# Editing a minibinder against the transcriptional regulator KdgR

The binder in this series covers an exposed strand, the neighbouring loops and part of a helix on KdgR, a transcriptional regulator from Wohlfahrtiimonas chitiniclastica. The surface offers backbone hydrogen bonds, nonpolar patches and a few charges.

Target sequence: MHQTYSIFNDDVDAVLQNLCDVTGESAGIVVADYTETICIKMVESEQALRCSFLPGRVNQLTLGASGKTLLAFKEAAIGNAIIEHAYPKDCPEKETLITDLARIRAQGYGRTMGEIDPGVLGISAPIFRHQSAIAVVTLMAPYFRGSAHETQWIEAILEASAAITALIGHDQ

Starting binder, 78 residues: SDDDDSEEDWKNSGSLMQFKFESKNGKVKGRLYLRWKDGGVRIRLDVVLDLDSKEDAEEAFKMFDDIREVLEDFKEML

Predicted complex (target, then binder):
């Protein structure tokens, strides 16, 4: 309601719209609120069949392309605290998360299929301010449509995240 | 509201997305809500069809074809 996300202005909207236009799929901006994620901005695909964000929905930072990408690029002490809160004991799920985060950090983006939302291919890239991820840009598509186009979509979303990072980095 | 009964349940499921289908003239609409549940997936399909023309009926068939494609992905999960 307030100005918390005012840095995501009309110029950012244009980048998000372009991502939607070139991929043909829905795109959004997702932020973290401690251990949870929330979509704060969305552009829906104009295709008849499309993914649509459910407004106000939250999920855990340990899950999904959006959550794991945010977590992967948080300041290390904060990221580790979130991991330990979610998994206070060692377990296979904790090891899988740590491995996923390392892959995301190495490649620069997160990718999941059906992890949170059945049938959805999600691809996310970090938006930085002061060298820490404060948000991700995320592309969501029905899996049957997106699985063959992932390379082009990954390139597009990495360009979008870099553009948004540049736009918001100059404000402070 | 009675239109949002499933949304309250789905908010607690952790789902962030729905699939939408909407024809250009808005007469064929579908919403597909999916959530993971123990041992599988639960699916809710809400459909409104105003079939005023042959073209509207063709869009309805297209909608169900698209929904079928979404559902095909879950056959591999069984």
């Amino acid at each position: 309601m307030h100005q918390t996300y005012s840095i995501f202005n009309d110029d950012v909207d244009a980048v998000l719209q372009n991502l939607c236009d070139v991929t043909g799929e829905s795109a959004g901006i997702v932020v973290a609120d401690y251990t949870e994620t929330i979509c704060i901005k969305m552009v829906e695909s104009e295709q008849a069949l499309r993914c649509s964000f459910l407004p106000g929905r939250v999920n855990q930072l340990t899950l999904g392309a959006s959550g794991k990408t945010l977590l992967a690029f948080k300041e290390a002490a904060i990221g580790n605290a979130i991991i330990e809160h979610a998994y206070p004991k060692d377990c296979p799920e904790k090891e899988t998360l740590i491995t996923d985060l390392a892959r995301i950090r190495a490649q620069g983006y997160g990718r999941t299929m059906g992890e949170i939302d059945p049938g959805v291919l999600g691809i996310s890239a970090p938006i930085f301010r002061h060298q820490s991820a404060i948000a991700v840009v995320t592309l969501m598509a029905p899996y049957f449509r997106g699985s063959a186009h992932e390379t082009q979509w990954i390139e597009a979303i990495l360009e979008a995240s870099a553009a948004i990072t540049a736009l918001i980095g100059h404000d402070q | 509201s009675d239109d949002d009964d499933s949304e309250e349940d789905w908010k607690n499921s952790g789902s962030l997305m729905q699939f939408k289908f909407e024809s250009k003239n808005g007469k064929v609409k579908g919403r597909l809500y999916l959530r993971w549940k123990d041992g599988g997936v639960r699916i809710r399909l809400d459909v409104v069809l105003d079939l005023d023309s042959k073209e509207d009926a063709e869009e309805a068939f297209k909608m169900f074809d698209d929904i079928r494609e979404v559902l095909e992905d879950f056959k591999e999960m069984l």

The binder's first strand pairs with the target strand running from Leu49 to Phe53. Its second and third strands meet the target loop around Pro118, and its second helix reaches target Leu49, Tyr143 and Phe144.

Every structure and effect described here is computed rather than measured. Each variant is compared with its parent, the best design up to that point.

## Phe19Tyr and Phe21Tyr

The Phe19Tyr and Phe21Tyr variant roughly keeps its predicted affinity. With hydroxyls on both of these first-strand rings, the binder shifts position. Residue 19 leaves target Cys51, Gly119, Val120 and Pro142 for Ala48, while residue 21 lets go of target Ala48 and Leu49. New contacts may compensate, including a backbone hydrogen bond from binder Leu16 to target Ser52. Neither edit is kept.

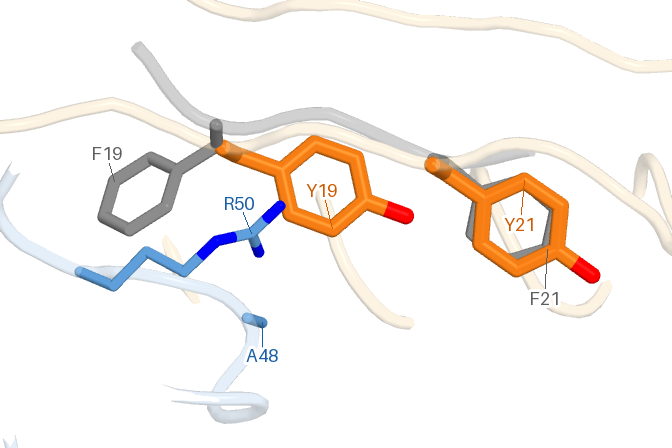
Phe19Tyr and Phe21Tyr (old side chains gray, new ones orange) with target Ala48 and Arg50 (blue), the old binder laid onto the new pose. Only one of the repeated predictions is pictured each time, with dashes for its possible hydrogen bonds; a bond that most other predictions lack is treated as absent in the text.

## Met17Tyr

Carrying Met17Tyr, the binder is expected to be little different from the parent, which stays. Like methionine, this first-strand tyrosine lies against target Cys51, Phe53, Asp117 and Met140, though it trades Ser52 for Val120. The site seems to accept either large side chain.

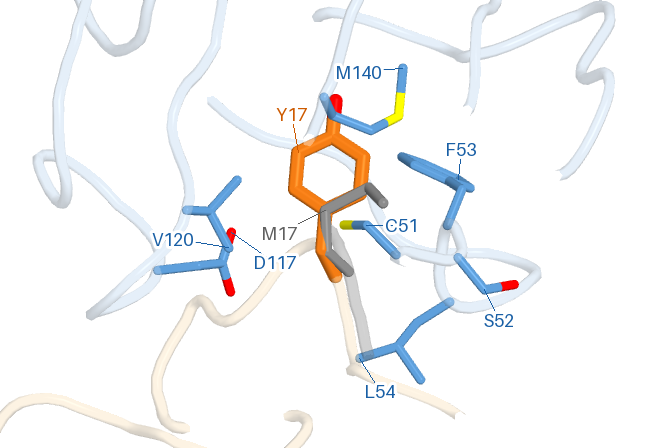
Met17Tyr among target Cys51, Phe53, Asp117, Val120 and Met140.

## Phe19Gln

The binding prediction for Phe19Gln is a large loss, and the edit is dropped. Phenylalanine nestles among target Cys51, Gly119, Val120 and Pro142. The variant cannot be placed reliably, so its contacts are unknown, but a polar amide is probably a poor substitute for a ring here.

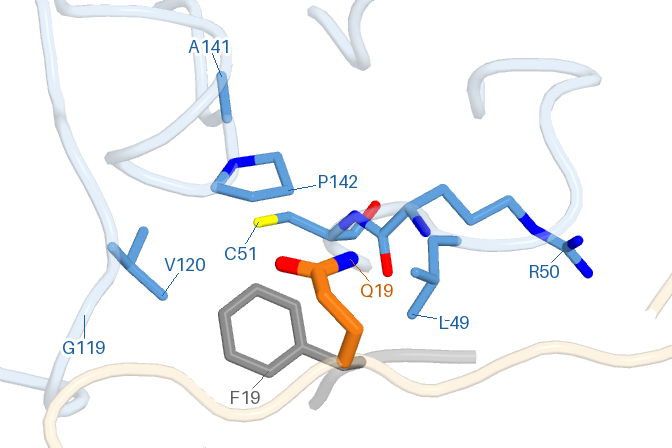
Phe19Gln with target Cys51, Gly119, Val120 and Pro142.

## Glu22Gln

The Glu22Gln variant is modelled to associate about as readily as the parent. Neutralising this first-strand residue removes its salt bridge to target Arg50 but preserves its backbone hydrogen bond to target Ala48. The bridge appears dispensable in this setting. The parent stays.

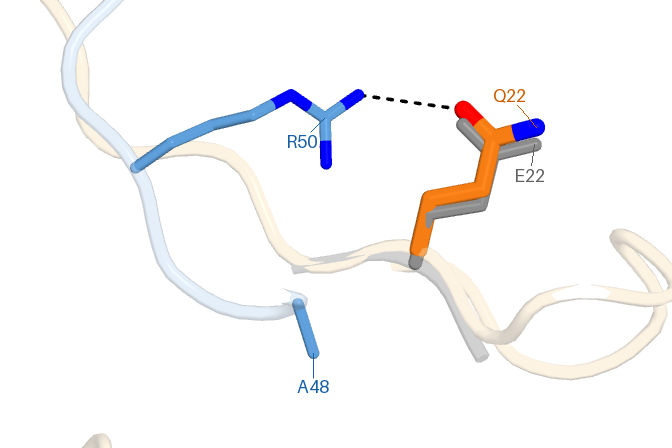
Glu22Gln beside target Ala48 and Arg50.

## Gln18Arg

Predicted affinity for the Gln18Arg variant goes down, so glutamine remains. In the first strand, it pairs its backbone with target Ser52 and rests against that residue and target Leu54. No dependable arrangement emerges with arginine, whose extra length or charge may suit this uncharged spot poorly.

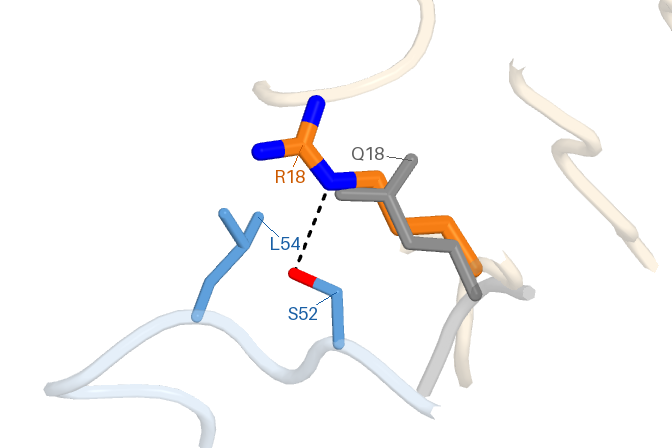
Gln18Arg with target Ser52 and Leu54.

## Asp66Ala

The Asp66Ala variant holds about the same predicted affinity and is not carried forward. Both side chains reach from the second helix to target Leu49, suggesting that the carboxylate adds little against this nonpolar neighbour.

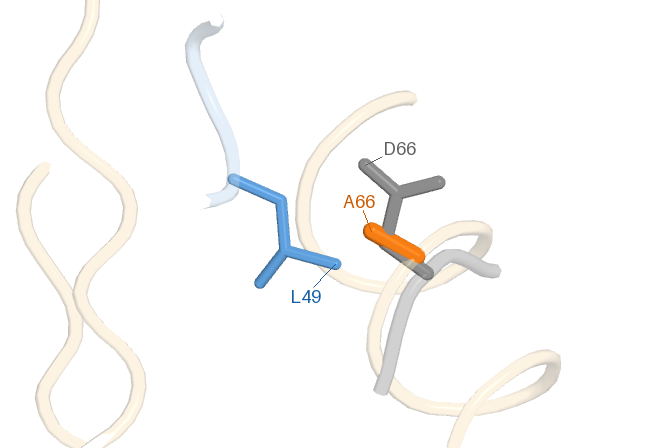
Asp66Ala next to target Leu49.

## Phe74Val

With Phe74Val, the design is predicted to bind more strongly than the parent. Phenylalanine on the second helix touches target Pro118 and Gly119, whereas valine touches only Pro118. A compact nonpolar side chain may fit this loop more comfortably, although the contacts alone do not explain the gain. This variant becomes the parent.

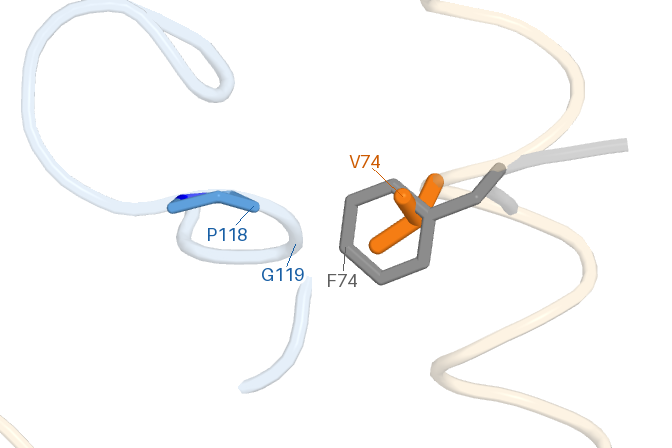
Phe74Val beside target Pro118 and Gly119.

## Met77Ala

The computed verdict on Met77Ala is essentially no change in binding. In the current parent, this second-helix methionine meets target Met113. Alanine makes no lasting target contact, so that nonpolar pairing probably contributes little. Methionine stays.

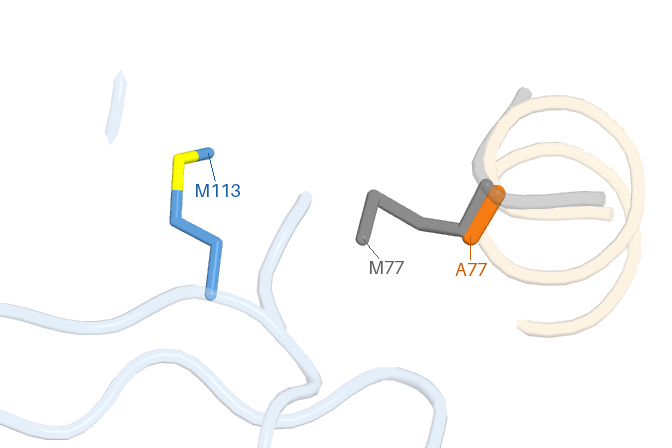
Met77Ala with target Met113.

## Lys20Glu and Phe21Val

The variant with Lys20Glu and Phe21Val is expected to engage the target about as readily as the parent. Glutamate replaces a salt bridge to target Glu44 with a pairing of like charges, but also removes a positive charge from beside target Arg50, so the effects may cancel. Valine only grazes target Ala48 and Leu49, where phenylalanine rested. Neither edit is kept.

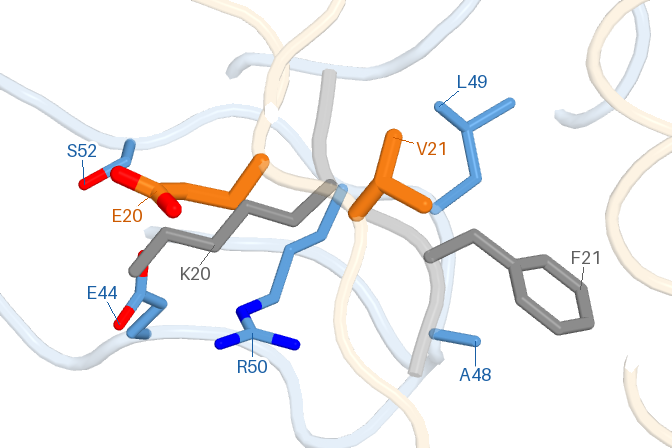
Lys20Glu and Phe21Val with target Glu44, Ala48, Leu49, Arg50 and Ser52.

## Glu22Asp and Glu69Lys

Predicted affinity for the Glu22Asp and Glu69Lys variant goes up sharply. The shorter aspartate retains the backbone bond to target Ala48 and the salt bridge to target Arg50, and now also nestles against that arginine. Binder Arg31 comes close to the same positive charge. On the second helix, lysine touches target Phe144 as glutamate did.

A snugger salt bridge could help, as could a cation near an aromatic ring, but neither edit is tested alone. Both pass into the new parent.

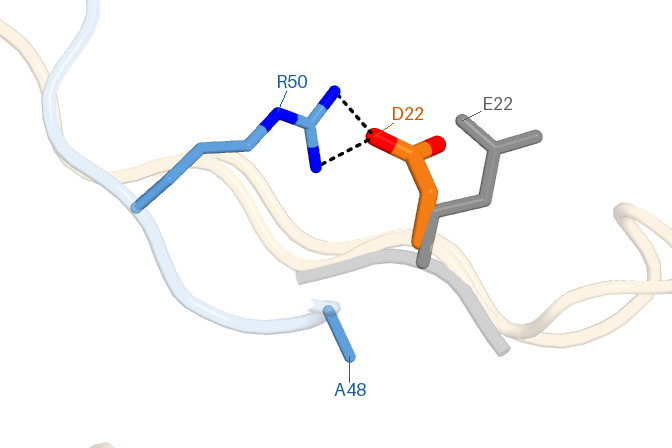
Glu22Asp beside target Ala48 and Arg50.

## Lys20Trp

The Lys20Trp variant loses a great deal of predicted affinity and is set aside. Tryptophan still touches target Glu44, Arg50 and Ser52, but lacks lysine's salt bridge to Glu44 and hydrogen bond to Ser52. The earlier glutamate variant gave up that bridge without an overall penalty, so the bulky ring may be the greater problem at this polar site.

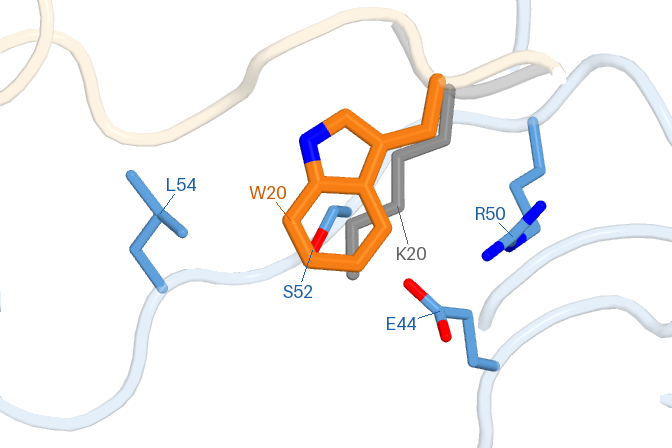
Lys20Trp among target Glu44, Arg50, Ser52 and Leu54.

## Leu16Val and Lys20Arg

Carrying Leu16Val and Lys20Arg, the design is predicted to be a weaker binder than the parent. Leucine, in the loop before the first strand, lies against target Leu54 and Arg57, while valine merely brushes Leu54. Arginine preserves the salt bridge to target Glu44 but loses the hydrogen bond to target Ser52. Either edit could be responsible, and both are dropped.

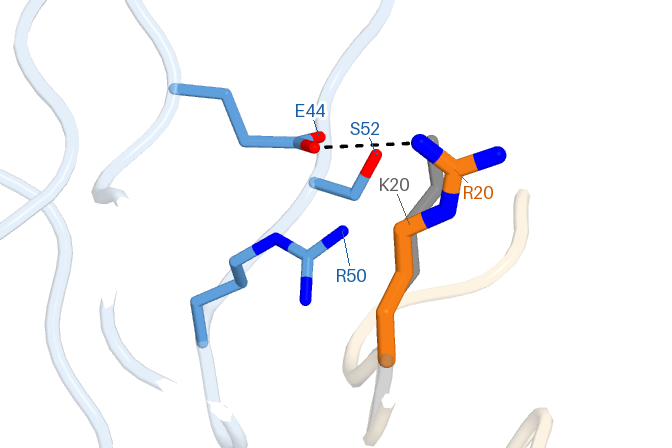
Lys20Arg with target Glu44, Arg50 and Ser52.

## Ile67Phe

The binding prediction for Ile67Phe is a gain. Isoleucine on the second helix has no consistent target contact, but phenylalanine reaches target Leu49, plausibly burying more nonpolar surface. Elsewhere, binder Gly14 and Ser15 regain backbone hydrogen bonds to target Asn59 and Arg57, respectively. This variant becomes the parent.

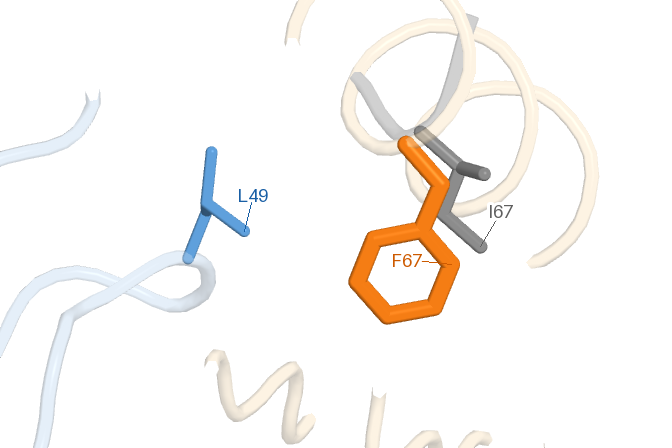
Ile67Phe next to target Leu49.

## Val41Asp

The Val41Asp variant is modelled to associate far less readily than the parent. Valine on the third strand sits against target Pro118, a contact that aspartate does not maintain. A charge is probably costly beside the nonpolar proline ring, and aspartate also tends to suit strands poorly. Valine stays.

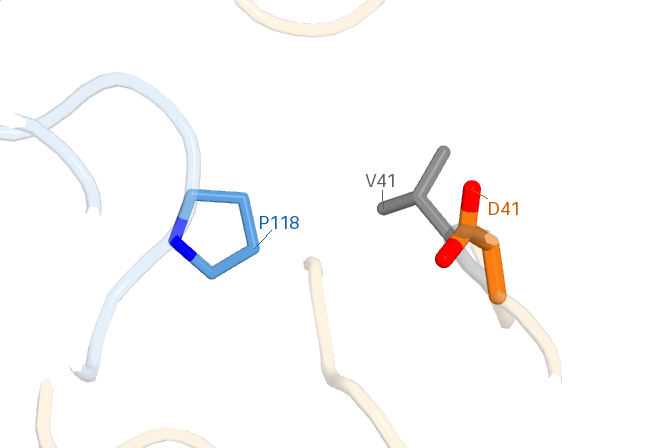
Val41Asp with target Pro118.

## Trp36Arg

Predicted affinity for the Trp36Arg variant stays about the same. This second-strand position loses its packing against target Gly114 and Pro118, keeps a hydrogen bond to the Gly114 backbone and adds one to the backbone of target Glu115. The polar gain may offset the lost packing. The parent is retained.

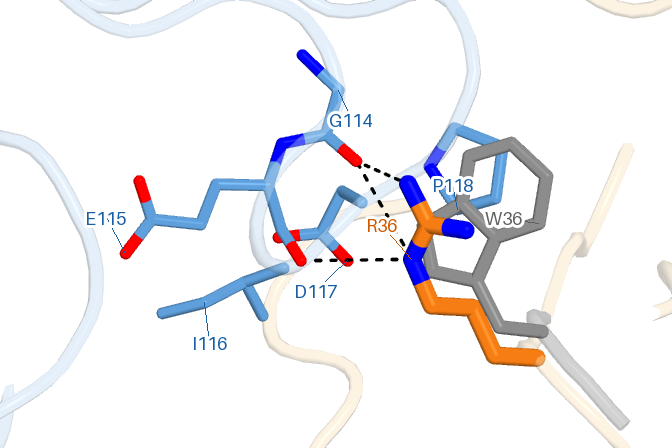
Trp36Arg along the target loop from Gly114 to Pro118.

## Met77Ile

The Met77Ile variant roughly matches the parent's computed affinity and is not kept. Isoleucine holds the contact with target Met113 but gives up the one with target Gly114. Together with the alanine result, this suggests a tolerant position.

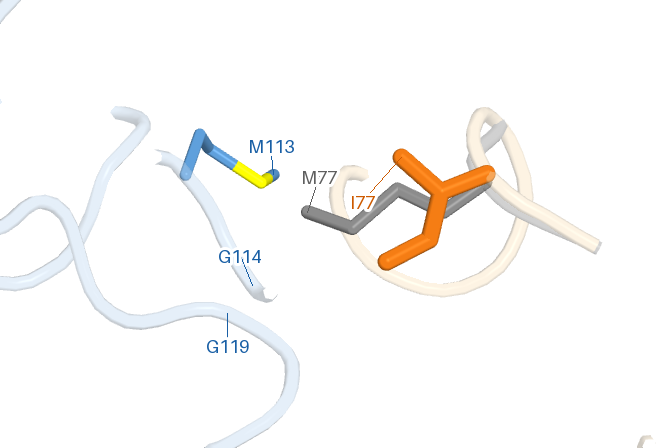
Met77Ile with target Met113, Gly114 and Gly119.

## Asp73Ser

With Asp73Ser, the design is expected to bind much like the parent, which stays. Serine on the second helix still touches target Tyr143, but loses aspartate's packing against target Phe144 and its hydrogen bond to that residue's backbone. Those contacts seem to matter little.

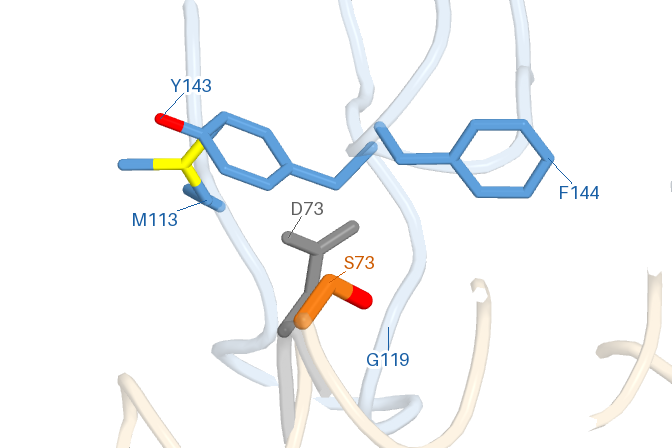
Asp73Ser with target Met113, Gly119, Tyr143 and Phe144.

## The design with Glu22Asp, Ile67Phe, Glu69Lys and Phe74Val

The top-ranked design carries these four edits. Its interface is modelled with confidence, and its predicted binding is far better than that of the starting binder.

Final sequence: SDDDDSEEDWKNSGSLMQFKFDSKNGKVKGRLYLRWKDGGVRIRLDVVLDLDSKEDAEEAFKMFDDFRKVLEDVKEML

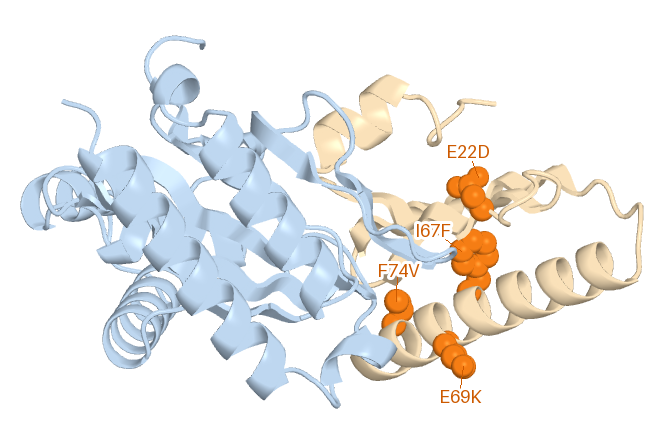
The whole final complex, with the target pale blue, the binder pale orange and side chains that differ from the start as orange spheres.

## What this target wants from a binder

The predictions favor a binder whose residues 16 to 22 run along the target's exposed strand, backbone to backbone. Within that stretch they favor an aromatic ring at 19, glutamine over arginine at 18 and, tentatively, leucine at 16 with lysine at 20. Aspartate at 22 and lysine at 69 are favored as a pair.

Around this strand, the favored side chains are nonpolar and sized to the site: valines at binder positions 41 and 74 against target Pro118, and phenylalanine at 67 against target Leu49. Binder positions 17, 36, 66, 73 and 77 tolerate the replacements tried.

The predictions weigh most heavily against glutamine in place of the binder's ring at 19, a bulky tryptophan at the polar position 20, and a negative charge at 41, facing the target's proline.